# Antibody Fv variants against Arabidopsis VPS28-1

The target is vacuolar protein sorting-associated protein 28 homolog 1 (VPS28-1) from Arabidopsis thaliana.

Target sequence: MEVKLWNDKREREMYENFAELYAIIKATEKLEKAYIRDLISPSEYETECQKLIVHFKTLSASLKDMVPNIERFAETYKMDCSAAVYRLVTSGVPATVEHRAAASASTSSSASVVAECVQNFITSMDSLKLNMVAVDQVYPLLSDLSASLNKLSILPPDFEGKIKMKEWLLRLSKMGASDELTEQQARQLHFDLESSYNSFMAALPNAGN

Starting Fv, numbered sequentially along each chain: VH: QVQLVQSGAEVKKPGASVKVSCKASGYTFRRYGINWVRQAPGQGLEWMGWISAMEGFTYYAQKVQGRVTMTADTSTSTAYMDLRSLRSDDTAVYYCARDRNFLIYYGMDVWGQGTTVTVSS VL: DIVMTQTPLSLSVTPGQPASISCKSSQSLLESDGKTYLYWYLQKPGQPPQLLIYEVSNRFSGVPDRFSGSGSGTDFTLKISRVEAEDVGIYYCMQSIKLPLTFGQGTKVEIK

The two are predicted to dock like this:
Amino acid sequence: MEVKLWNDKREREMYENFAELYAIIKATEKLEKAYIRDLISPSEYETECQKLIVHFKTLSASLKDMVPNIERFAETYKMDCSAAVYRLVTSGVPATVEHRAAASASTSSSASVVAECVQNFITSMDSLKLNMVAVDQVYPLLSDLSASLNKLSILPPDFEGKIKMKEWLLRLSKMGASDELTEQQARQLHFDLESSYNSFMAALPNAGN
Amino acid sequence: QVQLVQSGAEVKKPGASVKVSCKASGYTFRRYGINWVRQAPGQGLEWMGWISAMEGFTYYAQKVQGRVTMTADTSTSTAYMDLRSLRSDDTAVYYCARDRNFLIYYGMDVWGQGTTVTVSS
Amino acid sequence: DIVMTQTPLSLSVTPGQPASISCKSSQSLLESDGKTYLYWYLQKPGQPPQLLIYEVSNRFSGVPDRFSGSGSGTDFTLKISRVEAEDVGIYYCMQSIKLPLTFGQGTKVEIK
């Protein structure tokens, strides 16, 4: 006799909906990774990402009572899908749309400062991915990033990214120009940049509803 | 009535293993997670791990990682905790407790009566 | 690991008088979903723990209204407006925002 996963129609629908939610989160994670790695064009990415977001919103609304917290759903099922959870739950729009909205939401002089911050974050993270770990390669990137963050008045003086980048700049200033970050230091810097970037995006005026 | 009924007290020597059972009744077993918590004599509560009754996924506390195996049998509505390589500081009352939802972290609302495990030479 | 610190560790109360227990966490217990994952348990003598308060201030089913929870971020309080003999035991706060789940040291409440 087969061991059933469900005892009635209601339980079957629940299990099927959980499997679909799981699939959407996994597909979004893969799509986000493909976009970051330049394996898909921005146009193709935006189209597919929007489809996943729409489907997710419909499904999560119907599951609200049983799955009120998507982060805990992902952890319960041991999903390592932080990019997908950010996209689907925190942002609610494709990365391409999010970047355009950030640029246009700063309607006056601030628009170019926000864009400068985003560009400096992305350039710094991408440079580390390309193994540019010498002090004379890294210091200018973090200096530009720190300077752009300081221009943006909507960020509090104690914003995590400002603090972290100053700490790194001080550390780098004590090293020789041709010295290289250790593998551990490079991983930590990448983590600090990514964490600071996520906090920066959350601090922007259009970060959410 | 929602109940968790645990197996009886155990006396073990160092190096042995113990398997504590936790039989659930009065609710749909597979819809909730099960936490295991222990309490050494005169001490506070220490979380040991969690198991999803539906999927069998587990999380273990670092202190017992590698020595513990948690399982769930949906056909008998019973969760098990197997703790190996027992030491004297494993002497405690072991509780199973139902998570308030199938999602991890929703708190523990129903507790078993506890199983005393004594490890002595 | 998130450290949960309770004060006082012991409390002797005249029946009918109020009691207050403080719990502080080493990190905020507020999650992105807007909920704060702080729980209160009572362990009466010779019994397993029982849930009193979930998510800071919600009384669990069957818990008398003389029990109330409050607080936010890292600072939380359990209050008993009028202590009764059946309230004797050890009170624990617990966080459920991050694994491992961690408990406070416990506060023993006794009747004078």

All structures and binding effects here are computed predictions, not measurements.

## 1. Heavy-chain M54I+F57T

The first mutant makes two changes in CDR-H2, where heavy-chain M54 rests against target Y15 and heavy-chain F57 lies across target Y77 and K78. It ranks about level with the starting design, which remains the parent sequence.

The isoleucine keeps target Y15 and reaches L5, while the threonine holds only K78. Heavy-chain E55 gains a hydrogen bond to target Y77, and heavy-chain R31 loses its salt bridge to target E11. The gains and losses may simply cancel.

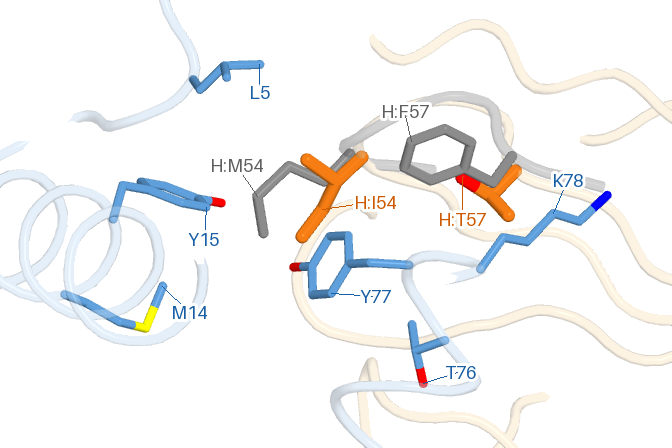
Heavy-chain M54I+F57T, with old side chains in gray, new ones in orange, and target L5, M14, Y15, T76, Y77 and K78 in blue. In every panel, a dashed line is a polar contact in that particular model; the discussion ignores those that don't recur across predictions.

## 2. Heavy-chain M54I

Here the methionine beside target Y15 becomes isoleucine on its own. Predicted binding is essentially unchanged, and the parent sequence stays.

The new side chain still meets target Y15. Heavy-chain R30 now hydrogen-bonds to that tyrosine, while heavy-chain R31 again gives up its salt bridge. One medium-sized hydrophobic residue seems to serve about as well as the other.

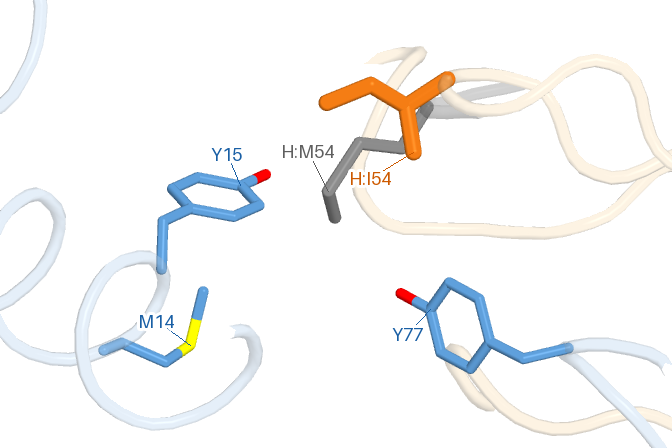
Heavy-chain M54I beside target M14, Y15 and Y77.

## 3. Heavy-chain E55W

Heavy-chain E55, which leans on target Y77, becomes tryptophan. This mutant ranks lower and is set aside.

The model cannot place the complex reliably, so there are no new contacts to read. An indole next to a tyrosine is chemically reasonable, but it may be too bulky for the space a flexible glutamate occupies.

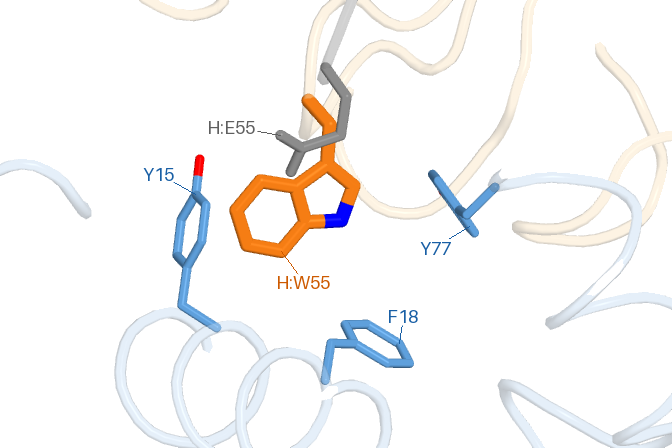
Heavy-chain E55W with target Y15, F18 and Y77.

## 4. Heavy-chain M54L + light-chain E31H

Heavy-chain M54, against target Y15, becomes leucine, and light-chain E31 in CDR-L1, salt-bridged to target R72, becomes histidine. The pair is predicted to bind more tightly, and both changes enter the parent sequence.

The leucine touches target F18 as well as Y15. The histidine lies against target E71 and R72 and hydrogen-bonds to R72 and E75. Elsewhere, heavy-chain R31 trades target E11 for M66, heavy-chain E55 hydrogen-bonds to target Y77, and two backbone hydrogen bonds are lost.

Leucine may fit the aromatic patch better. Histidine plausibly suits a helix where the arginine has two acidic neighbors that could repel a glutamate. Neither change is made alone, so the credit stays with the pair.

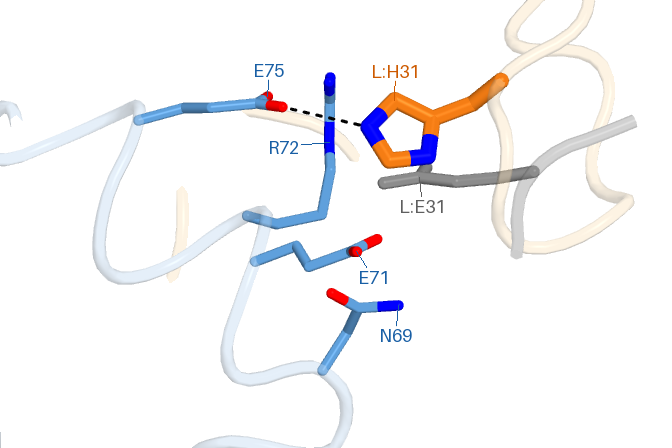
Light-chain E31H among target N69, E71, R72 and E75.

## 5. Light-chain H31E+S96R

Light-chain H31, in contact with target E71, R72 and E75, returns to glutamate. Light-chain S96 in CDR-L3, which makes a backbone hydrogen bond to target R72, becomes arginine. The mutant ranks far lower, and neither change is kept.

No dependable binding geometry emerges. The new arginine could crowd or repel target R72, but its effect cannot be separated from the loss of the histidine.

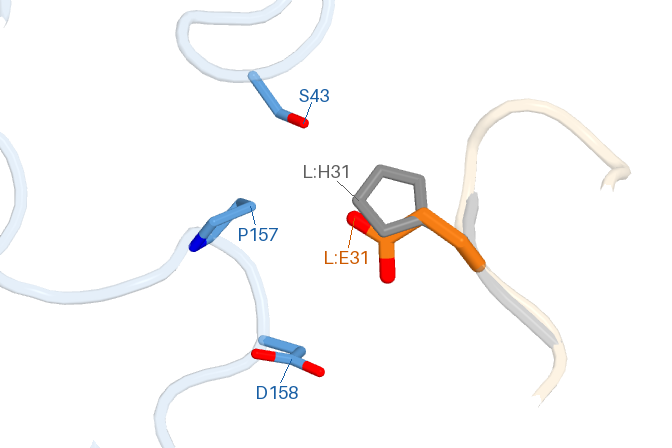
Light-chain H31E, with the old binder overlaid on the new pose and target S43, P157 and D158 drawn.

## 6. Heavy-chain L103M + light-chain H31E

The same reversion beside target R72 now accompanies a change in CDR-H3, where heavy-chain L103 nestles against target R72, F73 and T76. Predicted binding is much weaker, so the parent sequence stands.

The placement is again uncertain. A flexible methionine may fill this helical surface less well than a branched leucine, although the reversion could account for some or all of the drop.

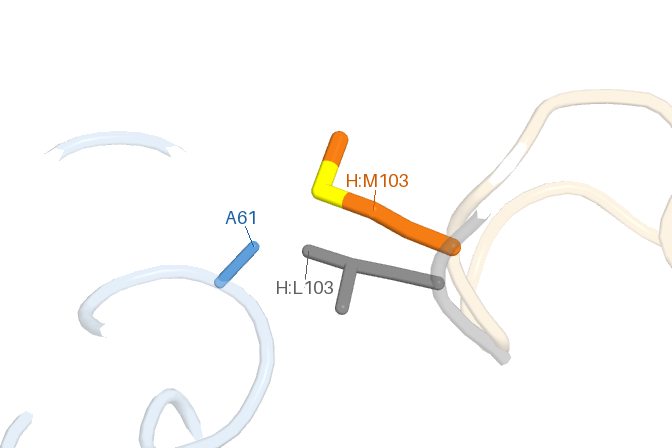
Heavy-chain L103M and target A61, with the old binder superposed on the new pose.

## 7. Light-chain H31E+S96K

This mutant puts glutamate at light-chain 31 and lysine at light-chain 96, replacing two residues that hydrogen-bond to target R72. It ranks far below the parent sequence and is dropped.

Its modeled contacts are too uncertain to interpret. Lysine, like arginine, would bring positive charge close to target R72. Mutants 5 to 7 all carry H31E, which casts suspicion on the reversion, yet the starting design forms a defined interface with that glutamate, so the partner changes may matter too.

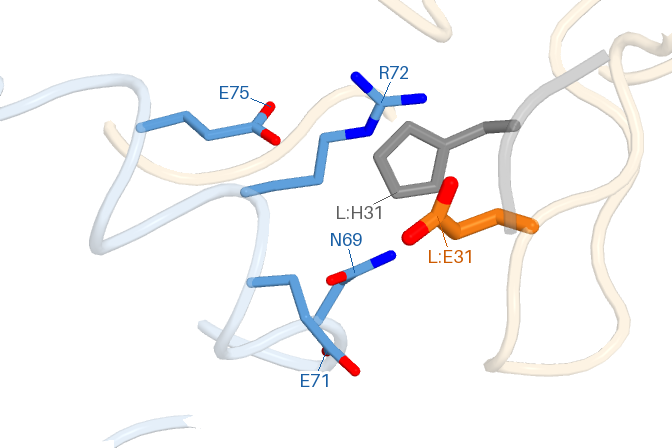
Light-chain H31E with target N69, E71, R72 and E75.

## 8. Heavy-chain F57I

Heavy-chain F57, whose ring sits on target Y77 in the parent sequence, becomes isoleucine. The ranking hardly moves, and the change is not carried forward.

The isoleucine touches both target Y77 and K78. Heavy-chain T28 gains a hydrogen bond to target E11, but heavy-chain L54 loses target F18 and heavy-chain E55 loses its hydrogen bond to target Y77. An aromatic ring appears dispensable for simple packing here.

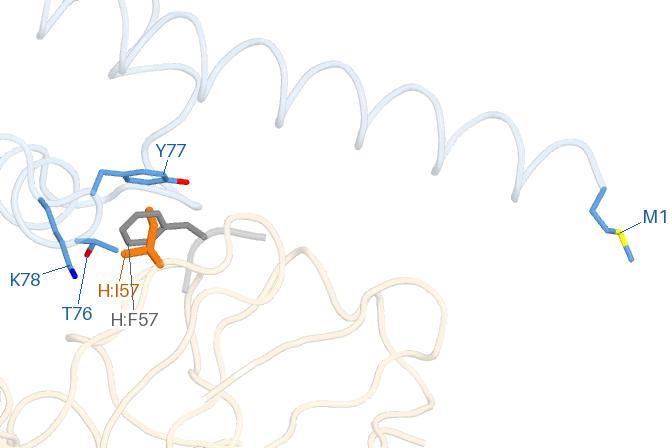
Heavy-chain F57I near target M1, T76, Y77 and K78.

## 9. Heavy-chain F57Y+Y59D

Heavy-chain F57, on target Y77, gains a hydroxyl, and heavy-chain Y59, which lies along target K78, becomes aspartate. This mutant ranks higher and becomes the parent sequence.

The new tyrosine keeps the contact with target Y77 and adds hydrogen bonds to the target's T76 backbone and to K78. The aspartate forms a salt bridge with that same lysine. Heavy-chain F102 loses touch with target Y77, and heavy-chain Y105 loses a hydrogen bond to the target's T76 backbone. Polar partners for the end of the helix and the lysine beyond it probably outweigh these losses, though the share of each change is unknown.

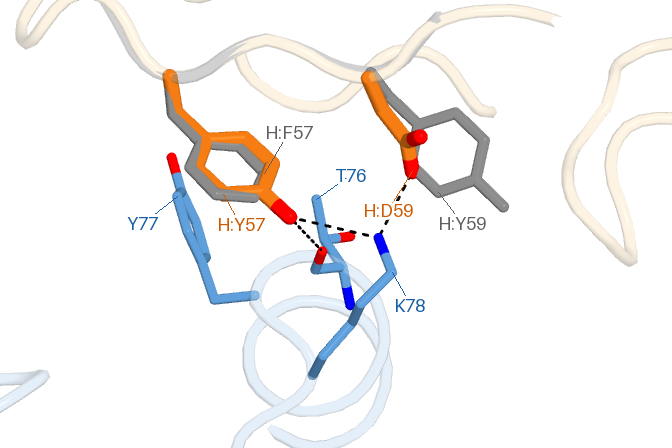
Heavy-chain F57Y+Y59D with target T76, Y77 and K78, the old binder overlaid on the new pose.

## 10. Heavy-chain D59Y+Y105F

Heavy-chain D59, paired with target K78, reverts to tyrosine. Heavy-chain Y105, which rests on target R72 and hydrogen-bonds to T76, loses its hydroxyl. The mutant is predicted to bind far more weakly and is not kept.

The model settles on no trustworthy arrangement. The changes would remove a salt bridge and possibly a hydrogen bond, and either loss could contribute.

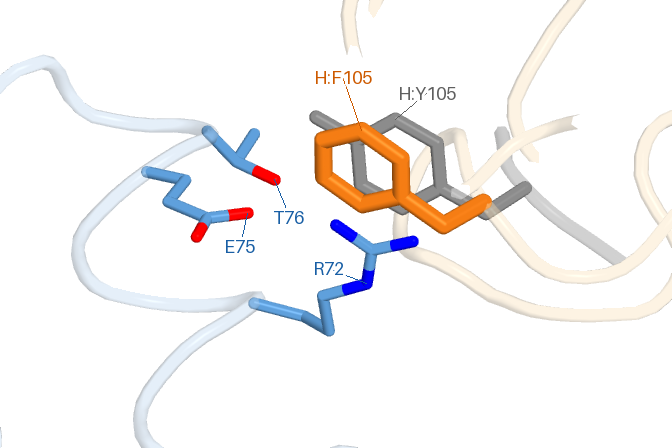
Heavy-chain Y105F beside target R72, E75 and T76.

## 11. Heavy-chain D59Y + light-chain S32Y

Tyrosines replace both heavy-chain D59, the partner of target K78, and light-chain S32, which hydrogen-bonds to target E71. The result ranks much lower, leaving the parent sequence as it is.

Without a reliable pose, I can only infer a cause. The salt bridge is no longer possible, and a large ring may not fit where the small serine meets the helix.

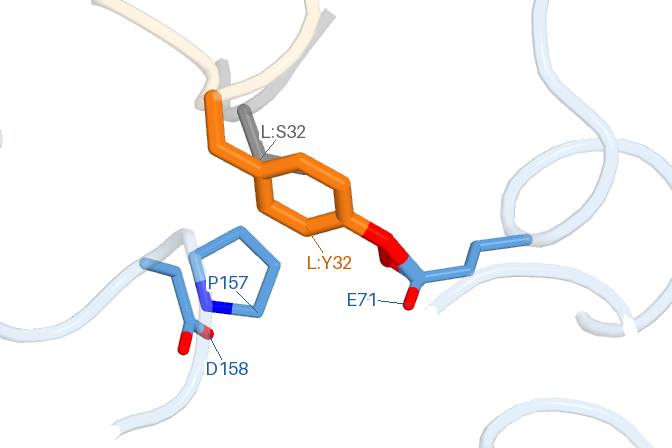
Light-chain S32Y, with the old binder superposed on the new pose and target E71, P157 and D158 drawn.

## 12. Light-chain D33Y

Light-chain D33 touches and hydrogen-bonds to N69 in a target loop. With tyrosine in its place, the Fv is predicted to bind much more weakly, so the aspartate stays.

The complex is poorly defined, but this time the drop belongs to a single change. A short polar side chain probably suits target N69, whereas tyrosine adds bulk and removes a negative charge near target R72.

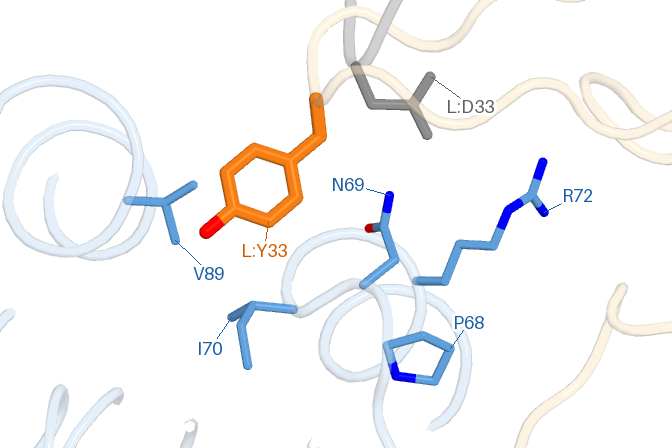
Light-chain D33Y with target P68, N69, I70, R72 and V89.

## 13. Heavy-chain I104P

Heavy-chain I104 in CDR-H3 has no consistent target contact in the parent sequence, and here it becomes proline. The mutant ranks far higher and takes over as the parent sequence.

The proline only grazes target T76. Heavy-chain F102 regains target Y77, while heavy-chain Y57 loses both hydrogen bonds and light-chain H31 loses the one to target E75. These contacts do not explain so large a gain. Proline restricts the backbone, so it may hold the loop in a shape that presents heavy-chain F102, L103 and Y105 to the target.

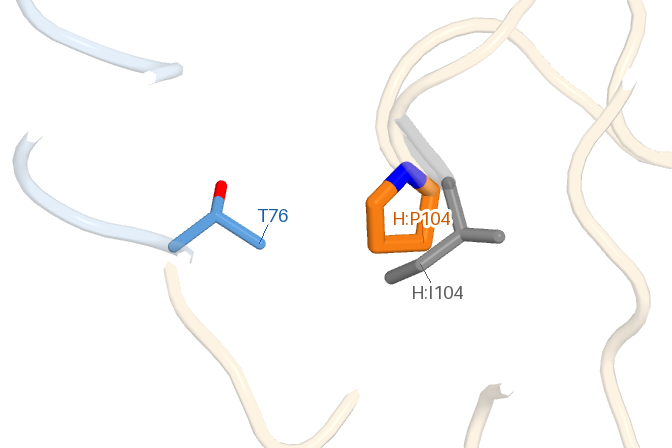
Heavy-chain I104P next to target T76.

## 14. Heavy-chain L54I+F102M

Heavy-chain L54, now against target M14, Y15 and F18, becomes isoleucine, and heavy-chain F102, among target F18, M66 and Y77, becomes methionine. Predicted binding is far weaker, and both changes are discarded.

The isoleucine keeps all of the leucine's partners and adds target M66, but the methionine retains only M66. Losing the ring's contacts with target F18 and Y77 is the likelier cause, since isoleucine is tolerated in mutant 2. That comparison is with methionine in a different background, however, so it does not clear L54I.

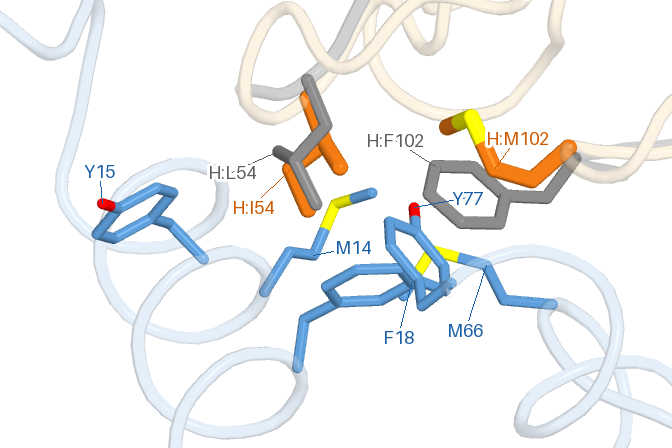
Heavy-chain L54I+F102M with target M14, Y15, F18, M66 and Y77.

## The highest-ranked design

Mutant 13 is the best overall, ranking far higher than the start with a confidently modeled interface. It carries heavy-chain M54L+F57Y+Y59D+I104P and light-chain E31H.

Final sequence: VH: QVQLVQSGAEVKKPGASVKVSCKASGYTFRRYGINWVRQAPGQGLEWMGWISALEGYTDYAQKVQGRVTMTADTSTSTAYMDLRSLRSDDTAVYYCARDRNFLPYYGMDVWGQGTTVTVSS VL: DIVMTQTPLSLSVTPGQPASISCKSSQSLLHSDGKTYLYWYLQKPGQPPQLLIYEVSNRFSGVPDRFSGSGSGTDFTLKISRVEAEDVGIYYCMQSIKLPLTFGQGTKVEIK

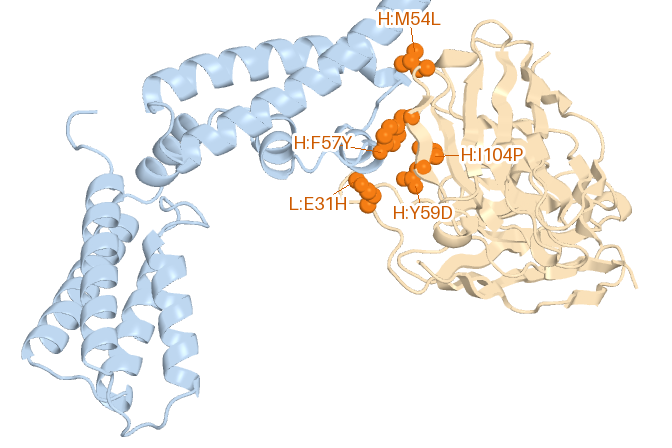
The whole final complex, with the target in pale blue, the binder in pale orange and the side chains that differ from the start as orange spheres.

## What this target wants from a binder

The predictions favor hydrophobic packing across the target's helices. Heavy-chain L54 covers target M14, Y15 and F18, an aromatic ring at heavy-chain 102 spans target F18, M66 and Y77, and heavy-chain L103 meets target R72, F73 and T76. Proline at heavy-chain 104 gives the clearest gain from a single change, perhaps by shaping the loop.

Around this core, the models prefer polar residues matched to the local charges. Aspartate at heavy-chain 59 pairs with target K78, alongside tyrosine at the more tolerant heavy-chain 57, and heavy-chain R30 pairs with target E11. The favored light chain has histidine at 31 and serine at 96 against target R72, and short hydrogen-bonding side chains at 32 and 33 for target E71 and N69.

The predictions disfavor tryptophan at heavy-chain 55 and tyrosine at light-chain 33. On the less direct evidence of paired changes, they also argue against glutamate at light-chain 31, tyrosine at light-chain 32, a long basic residue at light-chain 96, methionine at heavy-chain 102 or 103, and loss of the heavy-chain D59 carboxylate or Y105 hydroxyl.